# Side-chain substitutions in a minibinder against glycine cleavage system H protein

The starting design is a helical minibinder of 87 residues for which no reliable position emerges on its target, glycine cleavage system H protein.

Target sequence: MSNVPTELKYALSHEWVRADGDGVYSVGITEHAQELLGDMVFVDLPEVGSDVSAGSDCAVAESVKAASDIYAPISGEIVAVNTELENSPELVNSAPYTDGWLFSIKAADESELDNLLDADAYLAAIEE

Starting design: SGIRIEFLRKIREFFRSIRKLEKLARDPELIERADELAEKARQLFQIFMELDEDDEEDREIIRELIRLIEELRREIRELIREVERRR

Modelled complex:
């Protein structure tokens, strides 16, 4: 059973969202997603200062098995990226919800969070 | 920068080549050959994940892994050329 923290919001494309305060949100991929992808070899992160739209691809996770687009769960500006992943992409596998975070967004419209799944809804979706 | 990043770049490029071949190839034999190369690269990566570039002995092992992944990259490039020739 994959760990699905109850305090996060989720997209069906397997991104998680954590509120960091002041309209800033951290984004990563779930435990379930990293299990499907396998061992991470590279993460292509967006540029700090760039704008993203909800549902648009903004990063790529490349594993030994596959490459998958990572979609912005909400619209806004990229304000931080996890630079540790350049040297240690395996953090996405070993600590997907913590050290394996990918980027942070300053939200343009926080009402977009209402379109995301809570933990129970996400867990139900991946069990089907 | 470091020797870990060099290996990671090369293995990333290798798996990009594998995915390119899998999209282009229609011949099961060529796909099976690509799968064999991919399995070898995954084994190199599993070894790599246990190594510390600050350790002198491990750095030497990483250098050997780099030589081995370069050999696999040459093999996959030749396989891609064969796929393109058959198109």
């Amino acid at each position: 059973m994959s760990n699905v923290p109850t305090e996060l919001k989720y997209a069906l494309s397997h991104e998680w969202v954590r509120a960091d305060g002041d309209g800033v949100y951290s984004v990563g991929i779930t435990e379930h997603a990293q299990e499907l992808l396998g061992d991470m070899v590279f993460v292509d992160l967006p540029e700090v200062g760039s704008d993203v739209s909800a549902g648009s691809d903004c990063a790529v996770a490349e594993s030994v098995k596959a490459a998958s687009d990572i979609y912005a769960p909400i619209s806004g500006e990229i304000v931080a990226v996890n630079t540790e992943l350049e040297n240690s992409p395996e953090l996405v596998n070993s600590a997907p919800y913590t050290d394996g975070w990918l980027f942070s967004i300053k939200a343009a419209d926080e009402s977009e969070l209402d379109n995301l799944l809570d933990a129970d809804a996400y867990l139900a979706a991946i069990e089907e | 920068s470091g020797i870990r990043i060099e290996f990671l770049r090369k293995i990333r490029e290798f798996f990009r080549s594998i995915r390119k071949l899998e999209k282009l190839a229609r011949d099961p034999e060529l796909i099976e050959r690509a799968d064999e190369l991919a399995e070898k690269a995954r084994q190199l990566f599993q070894i790599f994940m246990e190594l510390d570039e600050d350790d002198e002995e491990d750095r030497e092992i990483i250098r050997e892994l780099i030589r081995l992944i370069e050999e696999l990259r040459r093999e996959i490039r030749e396989l891609i050329r064969e796929v393109e020739r058959r198109r």

All structures and binding effects described here are predicted by computation, not measured. Each round modifies the best design so far, called the parent, and is compared with it.

## 1. F45→A

The substitution F45→A, in helix 2, is computed to be favorable. The binder now takes up a defined position, with A45 resting against target V41. A small side chain may let the helix approach this valine more easily, although the starting design offers no dependable contacts for comparison. The variant becomes the parent.

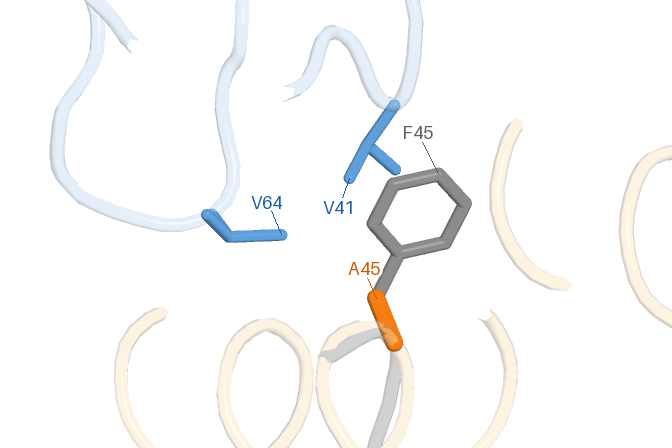
F45→A near target V41 and V64, with the old binder laid onto the new pose, the old side chain gray, the new one orange and target residues blue. Throughout, dashed lines are the polar contacts of just the one model drawn; the text follows the consensus of the predictions, so the two can differ.

## 2. L8→Q and R12→N

With L8→Q and R12→N in helix 1, the binder is predicted to bind much more tightly. L8 touches target N87; Q8 keeps that contact, reaches target P89 and hydrogen-bonds to the backbone of target V41. R12 lies against target F42 and E86, whereas N12 stays on F42 and hydrogen-bonds to both the backbone and side chain of E86. Binder R16 also moves its salt bridge from target D44 to E86.

The amide hydrogen bonds plausibly fix helix 1 in place, but the gain cannot be assigned to either substitution alone. Both are carried forward.

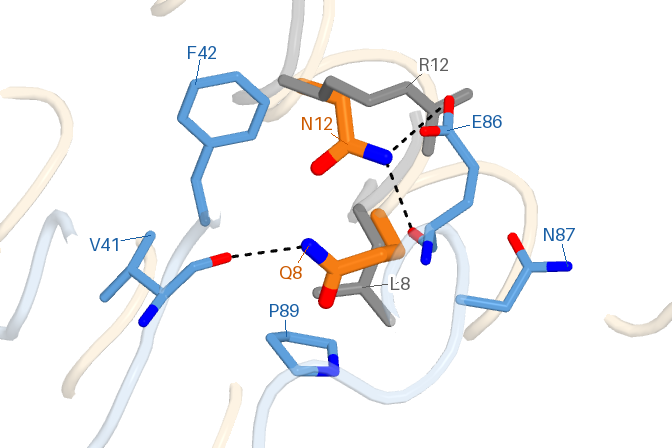
L8→Q and R12→N with target V41, F42, E86, N87 and P89.

## 3. E22→R and R73→H

Combining E22→R in helix 1 with R73→H in helix 3 is computed to be favorable. Neither position touches the target consistently in the parent or the variant, so the contacts do not explain the gain. Both substitutions join the parent.

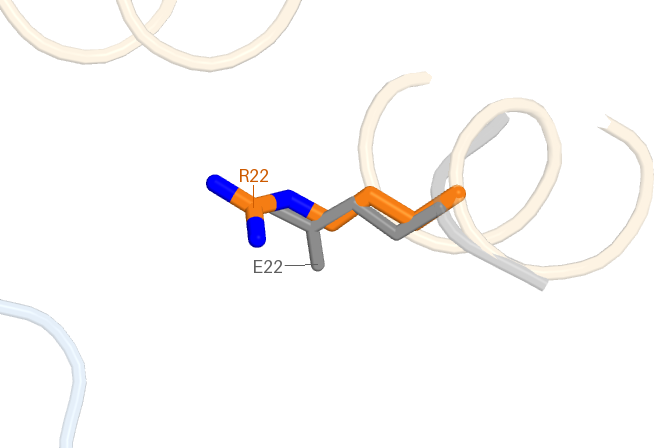
E22→R, with no target residue close enough to be drawn.

## 4. Q8→K and R19→M

The variant carrying Q8→K and R19→M, both in helix 1, is predicted to bind more weakly. K8 forms a salt bridge with target E90 in place of the glutamine's backbone hydrogen bond and its contacts with target N87 and P89. M19 gives up the arginine's salt bridge to target D44 and lies against target F42, D44 and V60. Binder M49 also loses target V41. This round alone cannot apportion the loss, and the parent is kept.

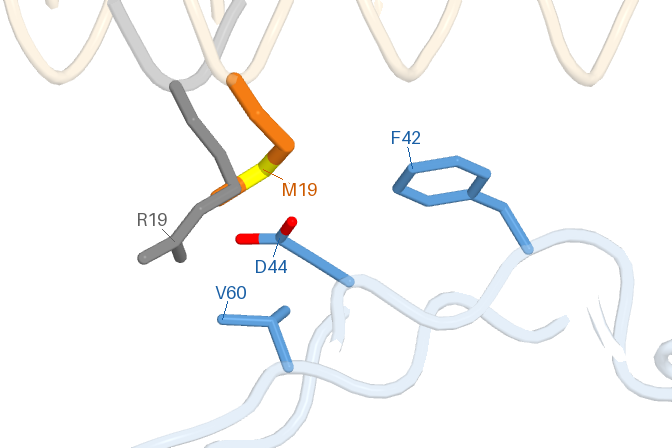
R19→M with target F42, D44 and V60.

## 5. I5→A

I5→A, in helix 1, leaves predicted binding essentially unchanged. I5 only grazes target N87, and A5 has no lasting contact, which suggests that the position is peripheral to the interface. The parent retains I5.

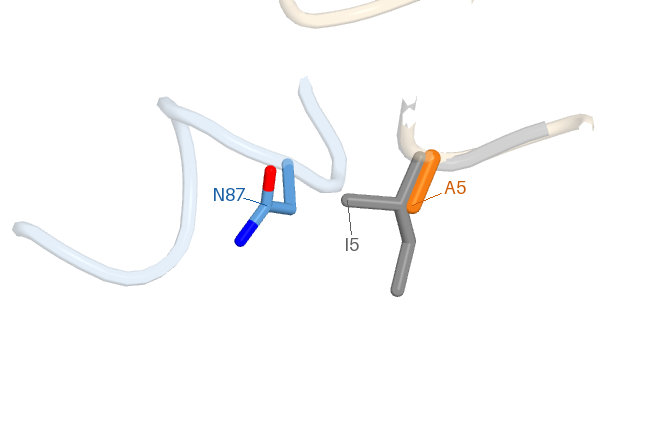
I5→A beside target N87.

## 6. Q8→M

Q8→M is computed to be strongly unfavorable. The parent's Q8 engages target V41, N87 and P89, but the variant has no well-defined placement. Methionine is similar to glutamine in size yet lacks its amide, so the hydrogen bond to the V41 backbone is probably an important anchor. Q8 stays.

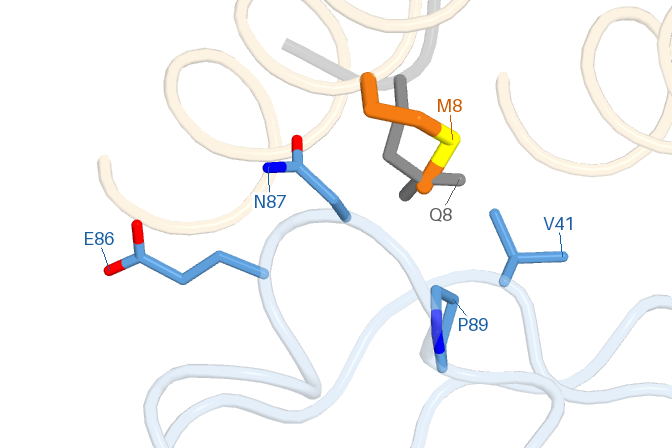
Q8→M with target V41, E86, N87 and P89.

## 7. F15→H and M49→H

Together, F15→H in helix 1 and M49→H in helix 2 give a binder predicted to bind far more weakly. In the parent, F15 covers target V41, F42 and E62, while M49 meets target D39, V41 and V64. The variant cannot be placed reliably. Histidine may be too polar for this largely hydrophobic patch, though the two effects are not separated. Neither substitution is kept.

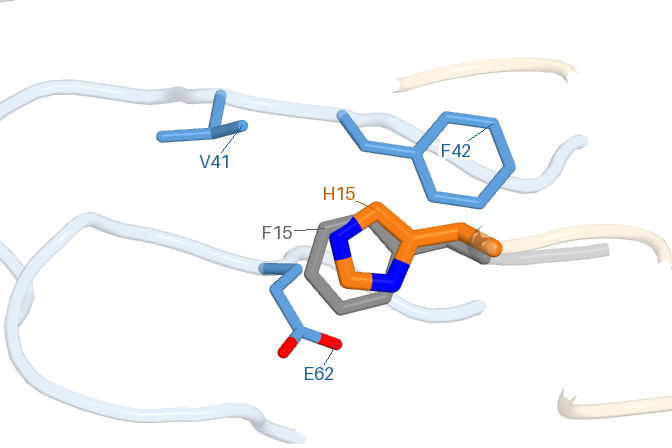
F15→H with target V41, F42 and E62.

## 8. R42→L

In helix 2, R42→L is computed to be highly unfavorable. Binder R42 forms a salt bridge with target E62 and lies along target V64. Leucine does neither and touches target V41 instead, while binder F15 loses its own contact with that valine. The site appears to need the reach and positive charge of arginine, which is retained.

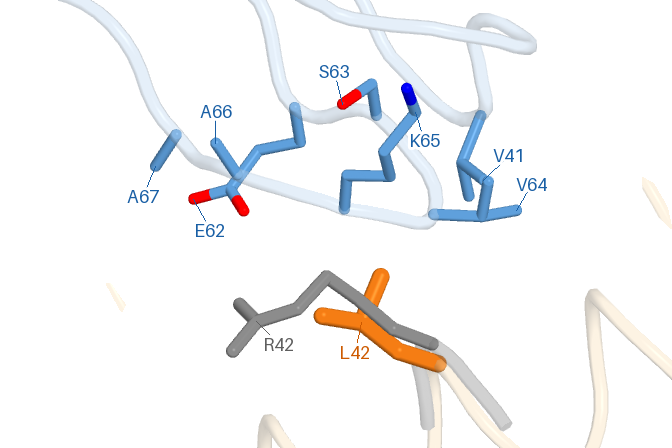
R42→L with target V41 and the stretch from E62 to A67.

## 9. F15→R

The F15→R variant is predicted to bind much more weakly. Without the phenyl ring on target V41, F42 and E62, the binder finds no settled position. A flexible, charged side chain is probably a poor replacement over these hydrophobic strand residues, even with a glutamate nearby. The parent keeps F15.

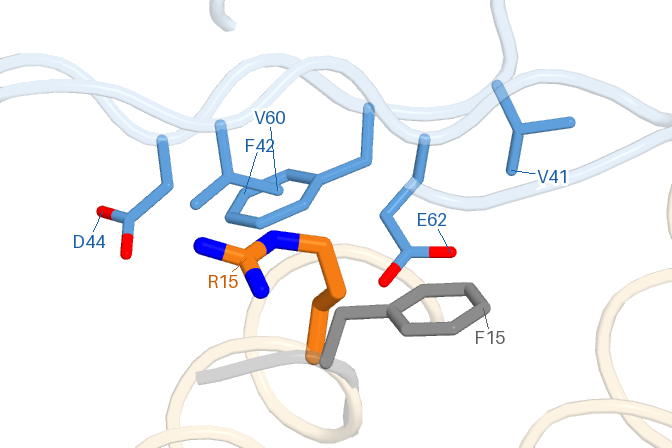
F15→R, with the variant laid onto the parent's pose, near target V41, F42, D44, V60 and E62.

## 10. N12→H and R19→Y

The pair N12→H and R19→Y is computed to be unfavorable. H12 touches target F42 and E86 but lacks the asparagine's hydrogen bonds. Y19 exchanges the salt bridge to target D44 for a hydrogen bond to target E62, and spreads over target F42, D44, V60 and E62. Meanwhile, binder Q8 loses its hold on target V41, N87 and P89. The tyrosine's broader contact seemingly fails to offset the losses along helix 1, and the pair is dropped.

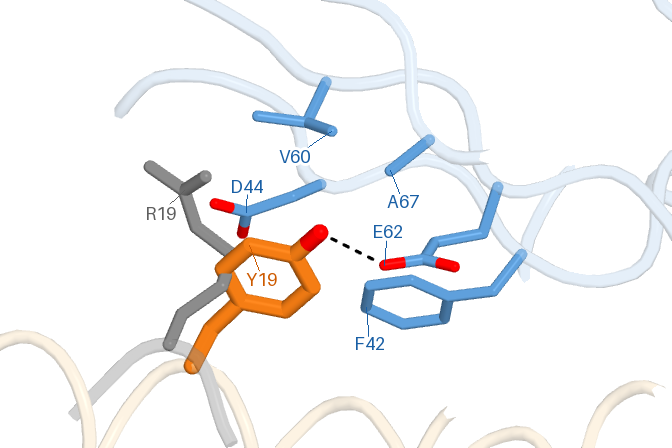
R19→Y with target F42, D44, V60, E62 and A67.

## 11. N12→F

With N12→F, the binder is predicted to bind far more weakly. F12 sits against target F42 and E86, but its ring cannot replace the hydrogen bonds to E86, and binder R16 loses its salt bridge to the same glutamate. Position 12 therefore seems better served by a compact polar group than by added hydrophobic surface. N12 remains.

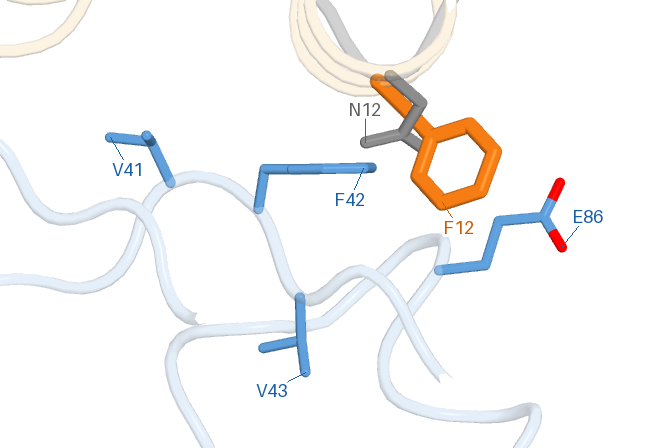
N12→F with target V41, F42, V43 and E86.

## 12. Q8→R and M49→Q

Introducing Q8→R and M49→Q is computed to be strongly unfavorable. R8 preserves the hydrogen bond to the target V41 backbone and the contacts with target N87 and P89. Q49 hydrogen-bonds to the backbone of target M40 but gives up the methionine's packing against target D39, V41 and V64. That lost packing is a plausible cause, although a cost from the larger, charged R8 cannot be excluded. The parent is unchanged.

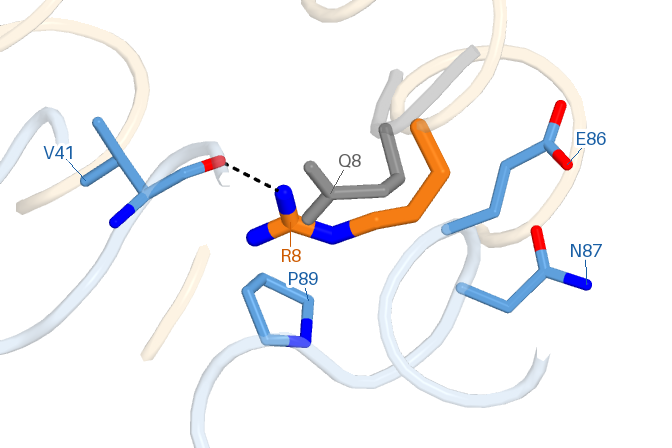
Q8→R with target V41, E86, N87 and P89.

## 13. F15→I and R16→M

A binder with F15→I and R16→M, neighbors in helix 1, is predicted to bind much more weakly. Its position on the target shifts: I15 meets target A121, M16 only brushes target D118, and binder Q46 leaves target V64. The ring contacts of F15 are gone, as are the R16 contact with target F42 and salt bridge to target E86. Either loss could drive the shift, and neither substitution is carried forward.

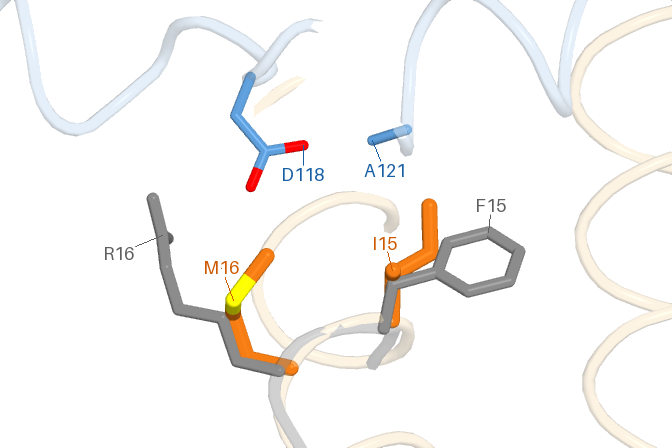
F15→I and R16→M, with the old binder laid onto the new pose, near target D118 and A121.

## 14. M49→L

M49→L is computed to be roughly neutral. L49 keeps contact with target D39 but not with target V41 or V64, and binder F15 also loses target V41. These contacts appear dispensable, at least while position 49 stays nonpolar, so lost packing alone may not explain round 12. The parent keeps M49.

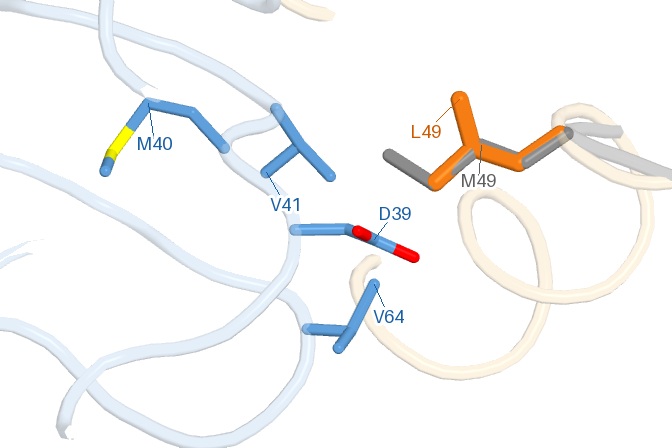
M49→L with target D39, M40, V41 and V64.

## 15. N12→Y and A45→F

Pairing N12→Y with the reversion A45→F is computed to be highly unfavorable. Like F12 earlier, Y12 touches target F42 and E86 without hydrogen bonding, and binder R16 loses its salt bridge to E86. F45 reaches target V41 and V64, while binder M49 loses V41. Rounds 1 and 11 suggest that both aromatic side chains could contribute to the loss. Both are set aside.

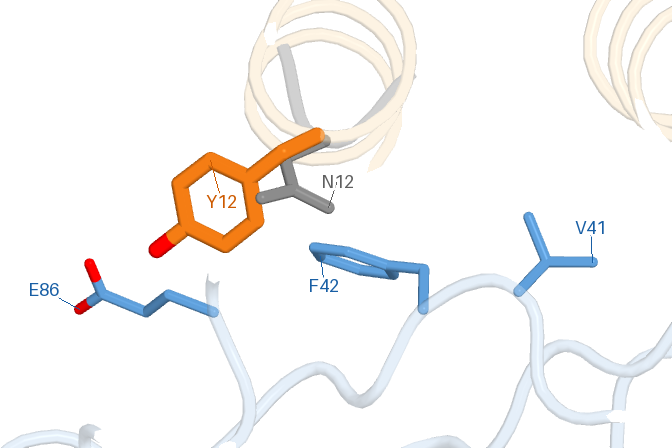
N12→Y with target V41, F42 and E86.

## 16. R19→M

Carrying R19→M alone, the binder is predicted to bind more tightly. R19 forms a salt bridge with target D44 and touches target V60, whereas M19 lies across target D44, V60 and E62. Packing over the valine and the carbon portions of its acidic neighbors may be worth more than the ion pair. This result also points to Q8→K as the likely liability in round 4. M19 is adopted.

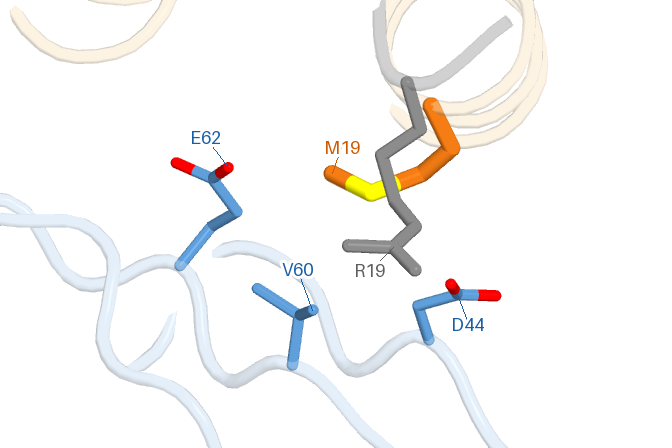
R19→M with target D44, V60 and E62.

## The resulting design and its interface

The best design is the round 16 variant, which carries L8→Q, R12→N, R19→M, E22→R, F45→A and R73→H. It has a confidently modelled interface and is predicted to bind far more tightly than the starting design.

Final design: SGIRIEFQRKINEFFRSIMKLRKLARDPELIERADELAEKARQLAQIFMELDEDDEEDREIIRELIRLIEELHREIRELIREVERRR

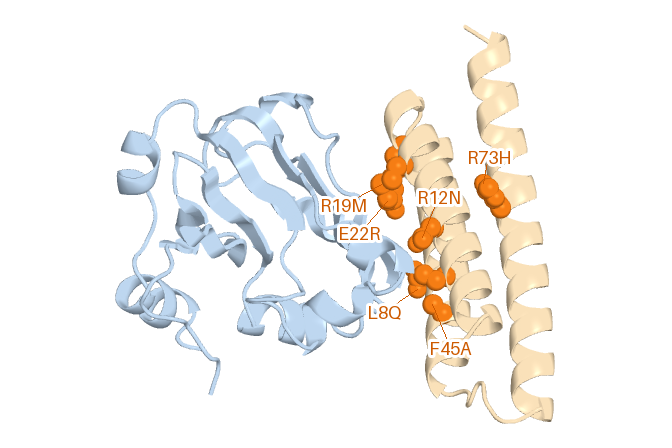
The whole final complex, with the target pale blue, the binder pale orange and side chains that differ from the start as orange spheres.

The predictions favor a binder that covers target V41, F42, V60 and V64 with mostly nonpolar side chains. Helix 1 supplies I11, the aromatic F15 and the flexible M19. Helix 2 supplies a small A45, Q46 against target V64, and M49, for which leucine serves about equally well.

Around this patch, the predictions favor amides that hydrogen-bond to the target backbone: binder Q8 to V41 and binder N12 to E86. They also favor arginines facing the target's glutamates, with binder R16 at E86 and binder R42 at E62. Binder R22 also pairs with target E62 in the final model, though its contribution is not isolated.

The computed results argue against methionine or lysine at binder position 8, aromatic rings at 12, arginine at 15, leucine at 42 and phenylalanine at 45. They also caution against gaining a salt bridge or extra contact surface at the expense of the backbone hydrogen bonds.